Reading the interface of a minibinder for ribose-5-phosphate isomerase B

The target was ribose-5-phosphate isomerase B, or possibly one domain of it: MKISIASDHAGFEYKTEIKKHLISKGYEVTDCGTHSNEPVDYPDFIKPAAKLVSMGKAEVGIVLGGSGNGEAMAANKISGIRCAVCWNNESAKLAKAHNNANMISIGQRMVTLETAIQIVDTWLNTKFEGGRHISRIDKIEKEY

The starting design was a minibinder of 79 residues: GYNMKKYEVPKEIKEELKKEGFEVEAYVDGKELFIFLSFPKKIEYGPNMMVVDANDPNLTEEVKKAIEKLKEYIIKEEQ

Predicted starting complex, target first:
Amino acid sequence: MKISIASDHAGFEYKTEIKKHLISKGYEVTDCGTHSNEPVDYPDFIKPAAKLVSMGKAEVGIVLGGSGNGEAMAANKISGIRCAVCWNNESAKLAKAHNNANMISIGQRMVTLETAIQIVDTWLNTKFEGGRHISRIDKIEKEY
Amino acid sequence: GYNMKKYEVPKEIKEELKKEGFEVEAYVDGKELFIFLSFPKKIEYGPNMMVVDANDPNLTEEVKKAIEKLKEYIIKEEQ
């Protein structure tokens, strides 16, 4: 499975640890940046990671920042992306199960590293439930 | 799957990278050129993708600069 990952400087340390975790589990990871703790503008990194998912060069993506809100907003501007902000195991489960989120956003300042890794594993290992959720997702994807 | 349009990285650059153990691919989507650099024999610790302006009048030079930065990220983190 191919996964894109990106962060700004505020999510950089968790991005690094999550990438190591994913590689250790055999995932193929495309790291879109940033490359350090030096301040950057998060859309410059998050939007490319989201584009890789939208275009099928990655199957899913993970974005990280301080709170994760701006990263989710930036990812969600890319057509076909459903990026969910996740902050615990249940929010990660429902991001996939109900919404078939193809991206998640995690705030480095909002959760422990252990919780962030649990979020990633839960989201990757949960299946979309389908059913009534399909038509609601279609309304999200419909051009306005 | 999906169809980003492949960009042909100059053969000389690809051959030199291959001698050093790297592989490069590039794809265009609109104004953006996505450059992927991999080092298949080792774990890649830093970024392995970078975007440059596909419409840059000096595109070949910008591609070279991006490749050199990506090499730095991969090699420096392994040392």

Let us begin with the site. A target helix presented P48, K51, L52 and M55, and beside it lay a strand carrying V29, T30 and D31, which led into a loop with C32 and H35. Another helix contributed K19 and I23. The binder covered this surface with the side chains of its three strands, helped by its loops and second helix.

Everything said here about structure and binding was computed, and none of it was measured. Each candidate made one substitution in the current lead, initially the starting design, and was compared with that lead.

The first candidate, Y73->T, was predicted to bind much more weakly. From the binder's second helix, the tyrosine had rested against target H35. Threonine kept no steady contact, probably because it lacked the ring's reach, and binder I43 also lost touch with target I23.

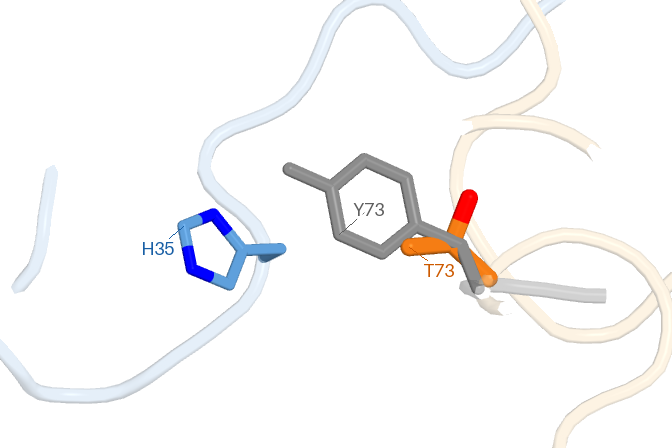
Y73->T near target H35, with the old side chain in gray, the new one in orange and target residues in blue. Dashes in these pictures mark polar contacts in a single prediction; the text counts only contacts that most of the models share.

With M49->V, in the binder's third strand, predicted binding was far weaker. Valine still touched target T30 and C32, as methionine had, and even added a backbone hydrogen bond with target D31. But binder G46 lost its hydrogen bond to target K19, and binder N48 lost one to target V29. A short, branched side chain may have seated the strand differently, at its neighbors' expense.

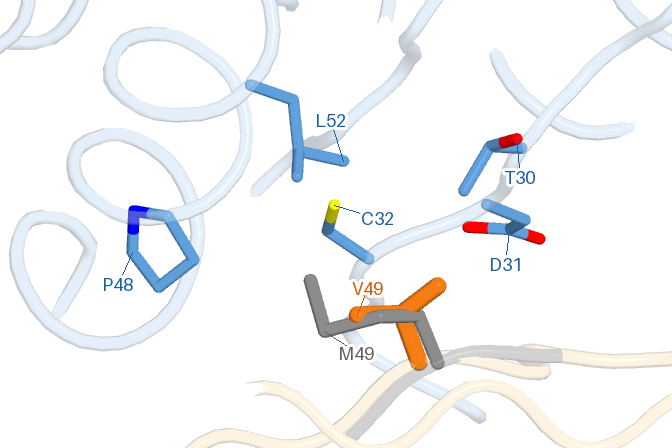
M49->V with target T30, D31, C32, P48 and L52.

Next came D29->V in the binder's first strand, which was predicted to bind much more weakly. Aspartate had formed a salt bridge with target K51 and touched target M55, and valine kept only the M55 contact. Binder E25 gained a salt bridge with target K57, and binder E44 a hydrogen bond to target K19, but these apparently did not make up for the lost charge pair.

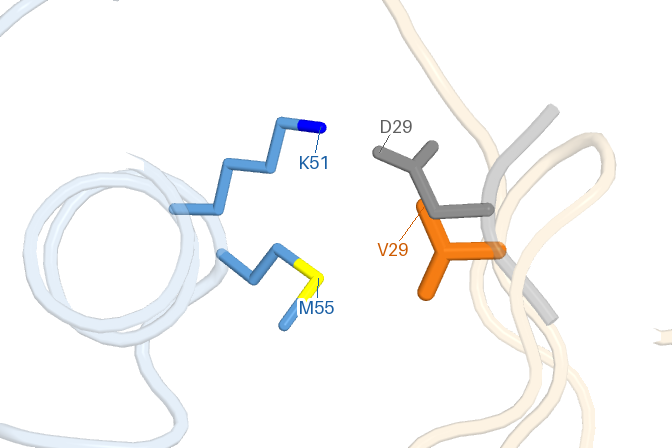
D29->V beside target K51 and M55.

E32->S, in the binder's second strand, gave a candidate expected to bind more weakly. This glutamate had been the other acidic partner of target K51. Serine, short and uncharged, made no steady contact, so the missing salt bridge was the likely cost.

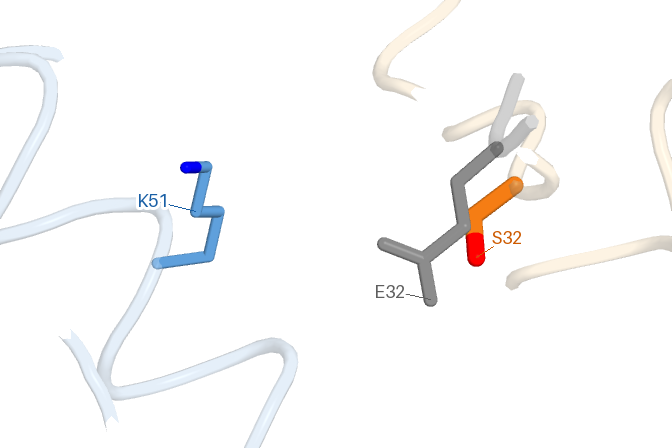
E32->S beside target K51.

The candidate with N48->S was predicted to bind more tightly, and it became the current lead. In the binder's third strand, asparagine had hydrogen-bonded to the backbone of target V29 and D31, whereas serine only grazed D31. The pose shifted. Binder P47 now lay against target T30 and made a backbone hydrogen bond with D31, while binder Y2 reached target K51. Binder I43 left target I23, and binder Y45 and G46 lost their hydrogen bonds to target K19. So we had a predicted gain despite several lost bonds, perhaps because the smaller residue allowed a better overall fit.

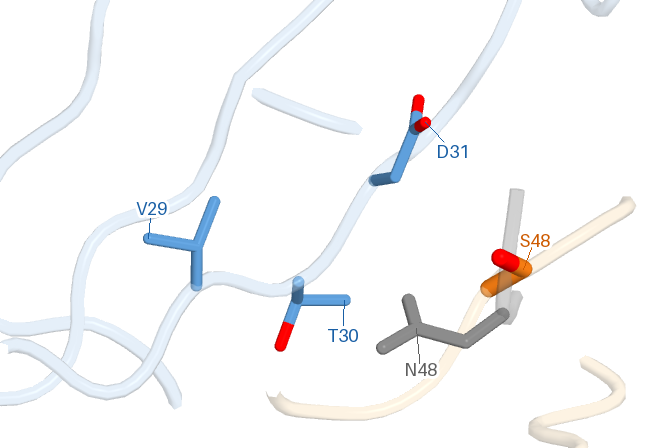
N48->S with target V29, T30 and D31.

D29->V was then made in this new background, where it was predicted to bind more tightly and was carried forward. After the shift, the aspartate had only brushed target K51 and M55, so there was no longer a salt bridge to lose. Valine gave M55 a nonpolar partner, although binder Y27 lost contact with target K57 and binder M49 with target P48. Notice that one substitution had produced opposite outcomes, most plausibly because the residue it replaced had lost its job in between.

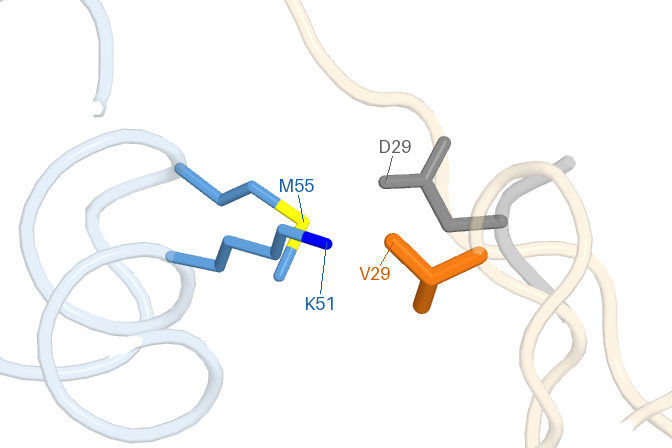
D29->V in the design carrying S48, beside target K51 and M55.

G1->S left predicted binding about the same. The glycine at the binder's tip had no steady target contact, and serine came only fleetingly near target S79. With so little changed, the current lead stayed.

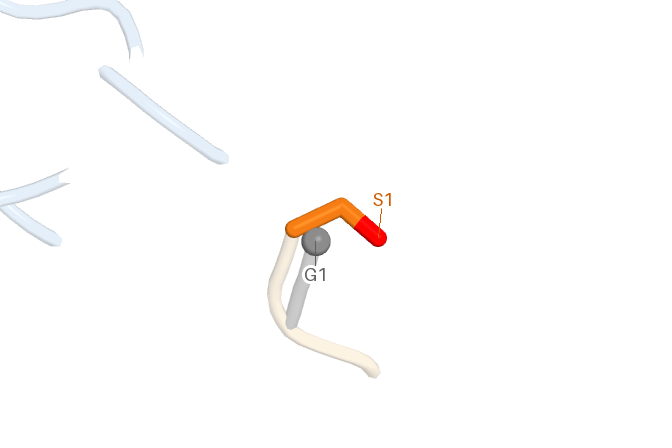
G1->S, with no target residue close enough to be drawn.

For L70->Y, in the binder's second helix, the prediction was much weaker binding. Leucine had been lying against target H35 in the current lead. The variant could not be placed reliably on the target, so we had no new contacts to read. The larger ring may simply not have fitted.

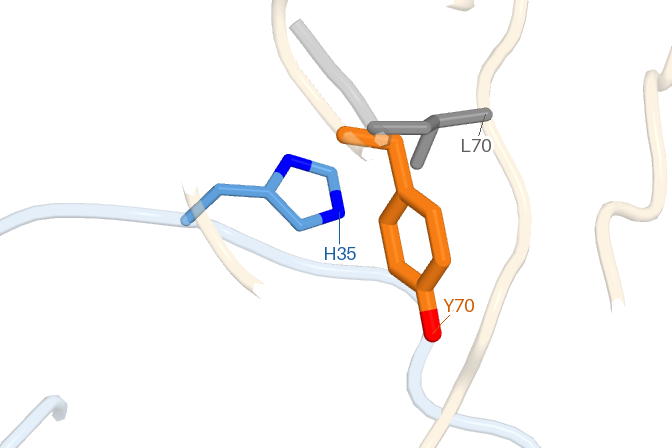
L70->Y near target H35, with the variant laid onto the earlier design's pose.

F34->Y made no appreciable difference to predicted binding and was not kept. From the binder's second strand, phenylalanine had covered target P48, K51 and L52. Tyrosine lost K51 but held the other two, suggesting that the ring did the main work and the hydroxyl was tolerated.

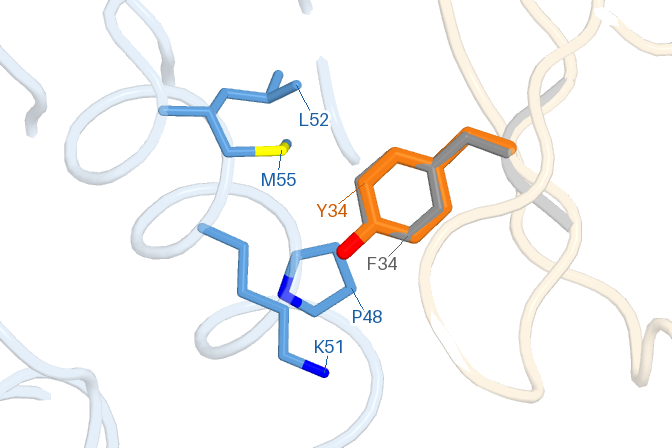
F34->Y with target P48, K51, L52 and M55.

The E32->A candidate was predicted to bind far more weakly. Alanine could not keep the salt bridge with target K51, and the pose moved. Binder P47 lost its hold on target T30 and D31, and binder Y45 went from target I23 to K20, while binder E44 and G46 formed hydrogen bonds to target K19. The salt bridge may therefore have helped to position the whole binder.

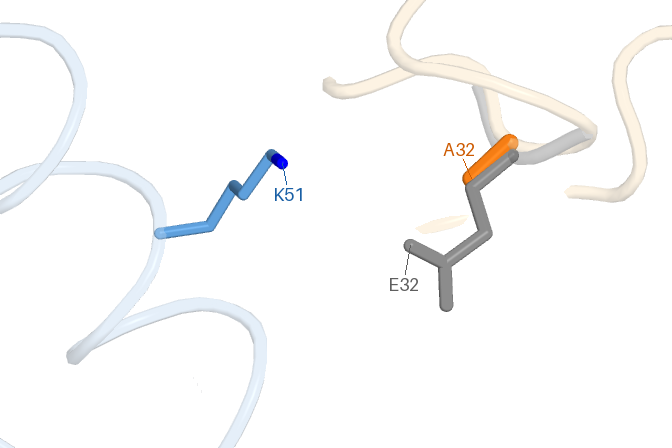
E32->A beside target K51.

L70->S also led to much weaker predicted binding. Serine lost the leucine's contact with target H35, and binder M50 came away from that histidine too, though binder M49 regained target P48. With both a larger and a smaller polar residue faring badly, position 70 seemed to need a nonpolar side chain of about leucine's size.

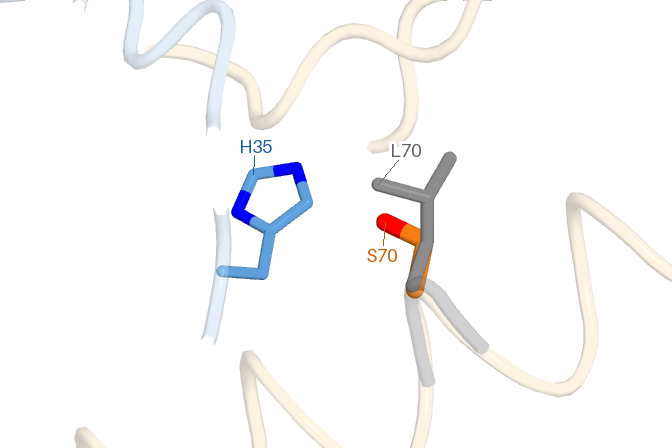
L70->S near target H35.

With M4->A, the binder was expected to bind about as tightly as before. The methionine, in the opening loop, had lain across target M55 and K57, and alanine scarcely reached either. Those contacts apparently contributed little, and the current lead kept its methionine.

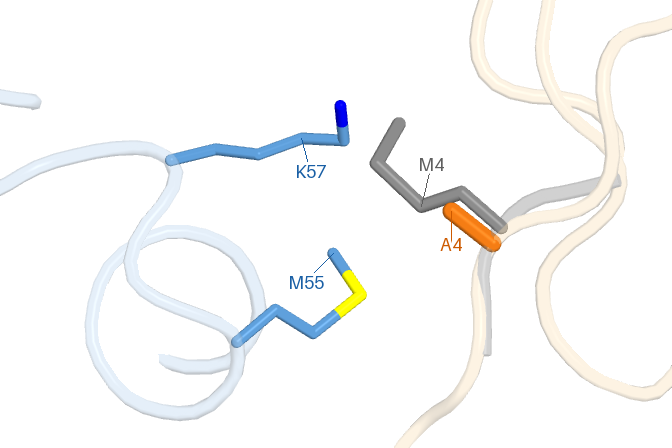
M4->A with target M55 and K57.

E32->L was predicted to bind much more weakly. Leucine offered bulk without charge, and the salt bridge with target K51 gave way to no steady contact at all. Binder V29 picked up a contact with K51, while binder Y2 lost target I78. Size alone did not seem to replace the acid.

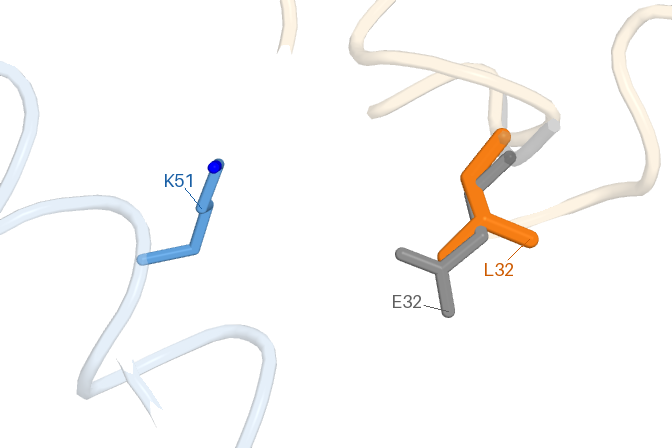
E32->L beside target K51.

After E32->N, too, predicted binding was far weaker. Asparagine can form hydrogen bonds, yet it did not take over the glutamate's hold on target K51. Binder Y2 lost target I78, and binder L70 lost target H35. Polarity without charge appeared to be no substitute either.

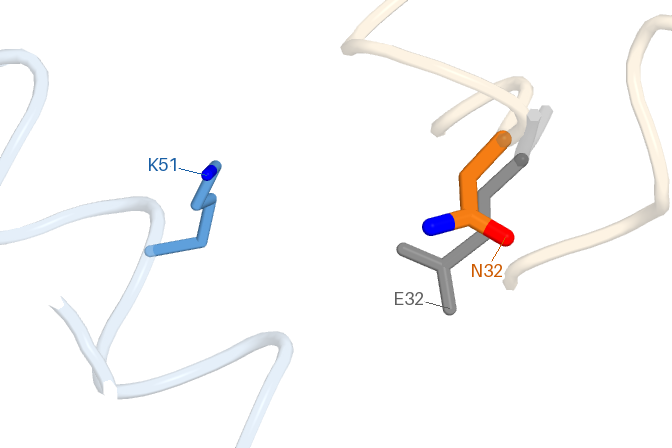
E32->N beside target K51.

M50->L, in the binder's third strand, was predicted to bind much more weakly. Both residues touched target H35, so the local contacts did not explain the result. Farther away, binder Y2 lost target S54 and binder Y45 lost target I23. Branched leucine may have fitted less easily than flexible methionine and nudged the rest of the binder.

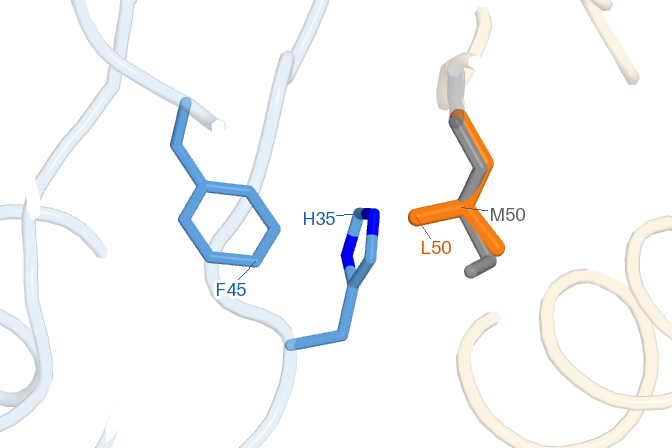
M50->L with target H35 and target F45.

Y45->F, in the loop before the binder's third strand, left predicted binding essentially unchanged and was not adopted. Tyrosine had touched target K19 and I23, and phenylalanine kept only I23, while binder Y2 lost target S54. The hydroxyl seemed dispensable.

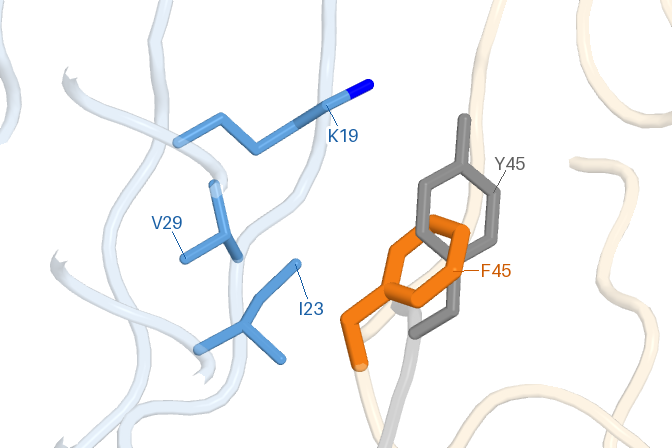
Y45->F with target K19, I23 and V29.

The candidate carrying F34->N was expected to bind far more weakly. The ring's contacts with target P48, K51 and L52 all disappeared, and asparagine made no steady ones of its own. Set beside the tolerated tyrosine, this suggested that the patch needed a broad hydrophobic face.

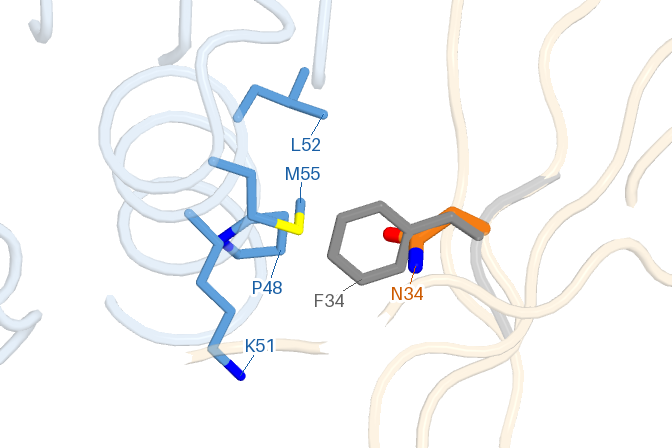
F34->N with target P48, K51, L52 and M55.

P40->V was predicted to bind more tightly, and it became the current lead. Neither residue at this binder loop position had a steady target contact, so the effect was presumably indirect. Farther along the loop, binder Y45 gained a backbone hydrogen bond with target V29, while binder Y73 lost a hydrogen bond to target K19. Removing proline's rigid ring may have let the loop settle against the target strand.

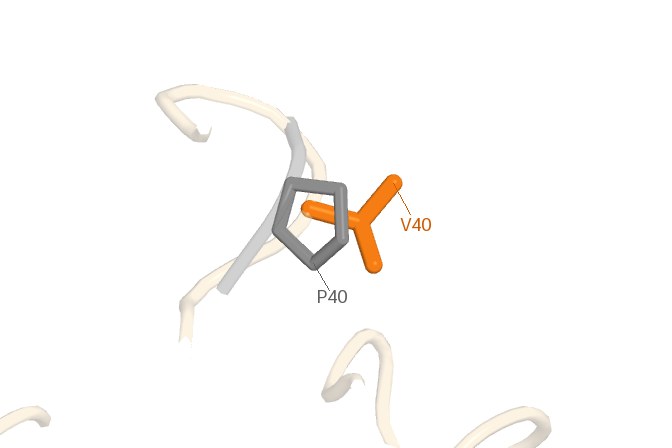
P40->V, with no target residue near enough to be shown.

E32->D gave about the same predicted binding, so the glutamate stayed. Although shorter, aspartate kept the salt bridge with target K51. Of the replacements tried here, it alone was acidic and it alone was tolerated, which pointed to charge as the requirement.

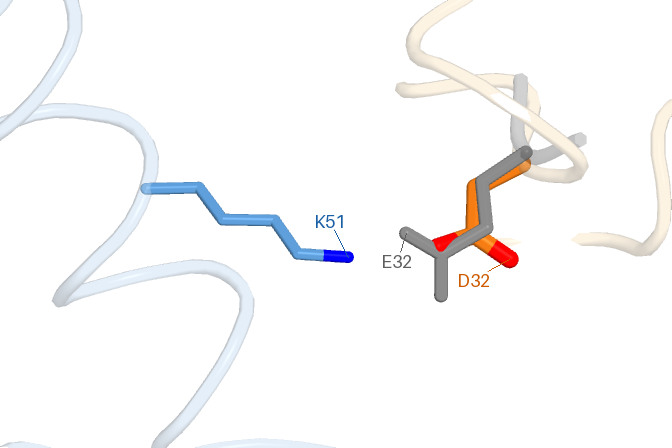
E32->D beside target K51.

The best design overall therefore combined N48->S, D29->V and P40->V. It had a confidently modelled interface and was predicted to bind much more tightly than the starting design.

Its sequence was: GYNMKKYEVPKEIKEELKKEGFEVEAYVVGKELFIFLSFVKKIEYGPSMMVVDANDPNLTEEVKKAIEKLKEYIIKEEQ

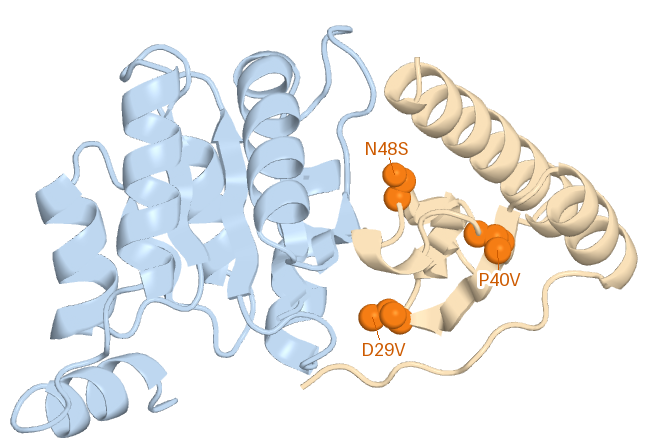
The whole final complex, with the target in pale blue, the binder in pale orange and the side chains that differ from the start as orange spheres.

So what did this target want? At its helix, the predictions favored an acid at binder position 32, glutamate or aspartate, to pair with target K51, and an aromatic ring at 34 over target P48 and L52. Binder F36 and V51 extended that nonpolar cover, though neither was varied. Valine at 29 suited target M55, but only once the aspartate there had lost its salt bridge.

Along the target strand, they favored backbone pairing, with binder Y45 bonded to target V29, and binder P47 and M49 to target D31. That arrangement came with a small serine at binder position 48, valine in place of proline at 40, and methionine retained at 49. Around target H35, they favored binder M50, L70 and Y73, the last of which also touched target F12 and hydrogen-bonded to target K15 and D31 in the final model.

Binder positions 1 and 4, and the hydroxyl at 45, appeared to matter little. What the predictions argued against was removing the charge at 32, putting small polar residues at 34, 70 or 73, enlarging 70 to tyrosine, or exchanging the methionines at 49 and 50 for the branched residues tried there.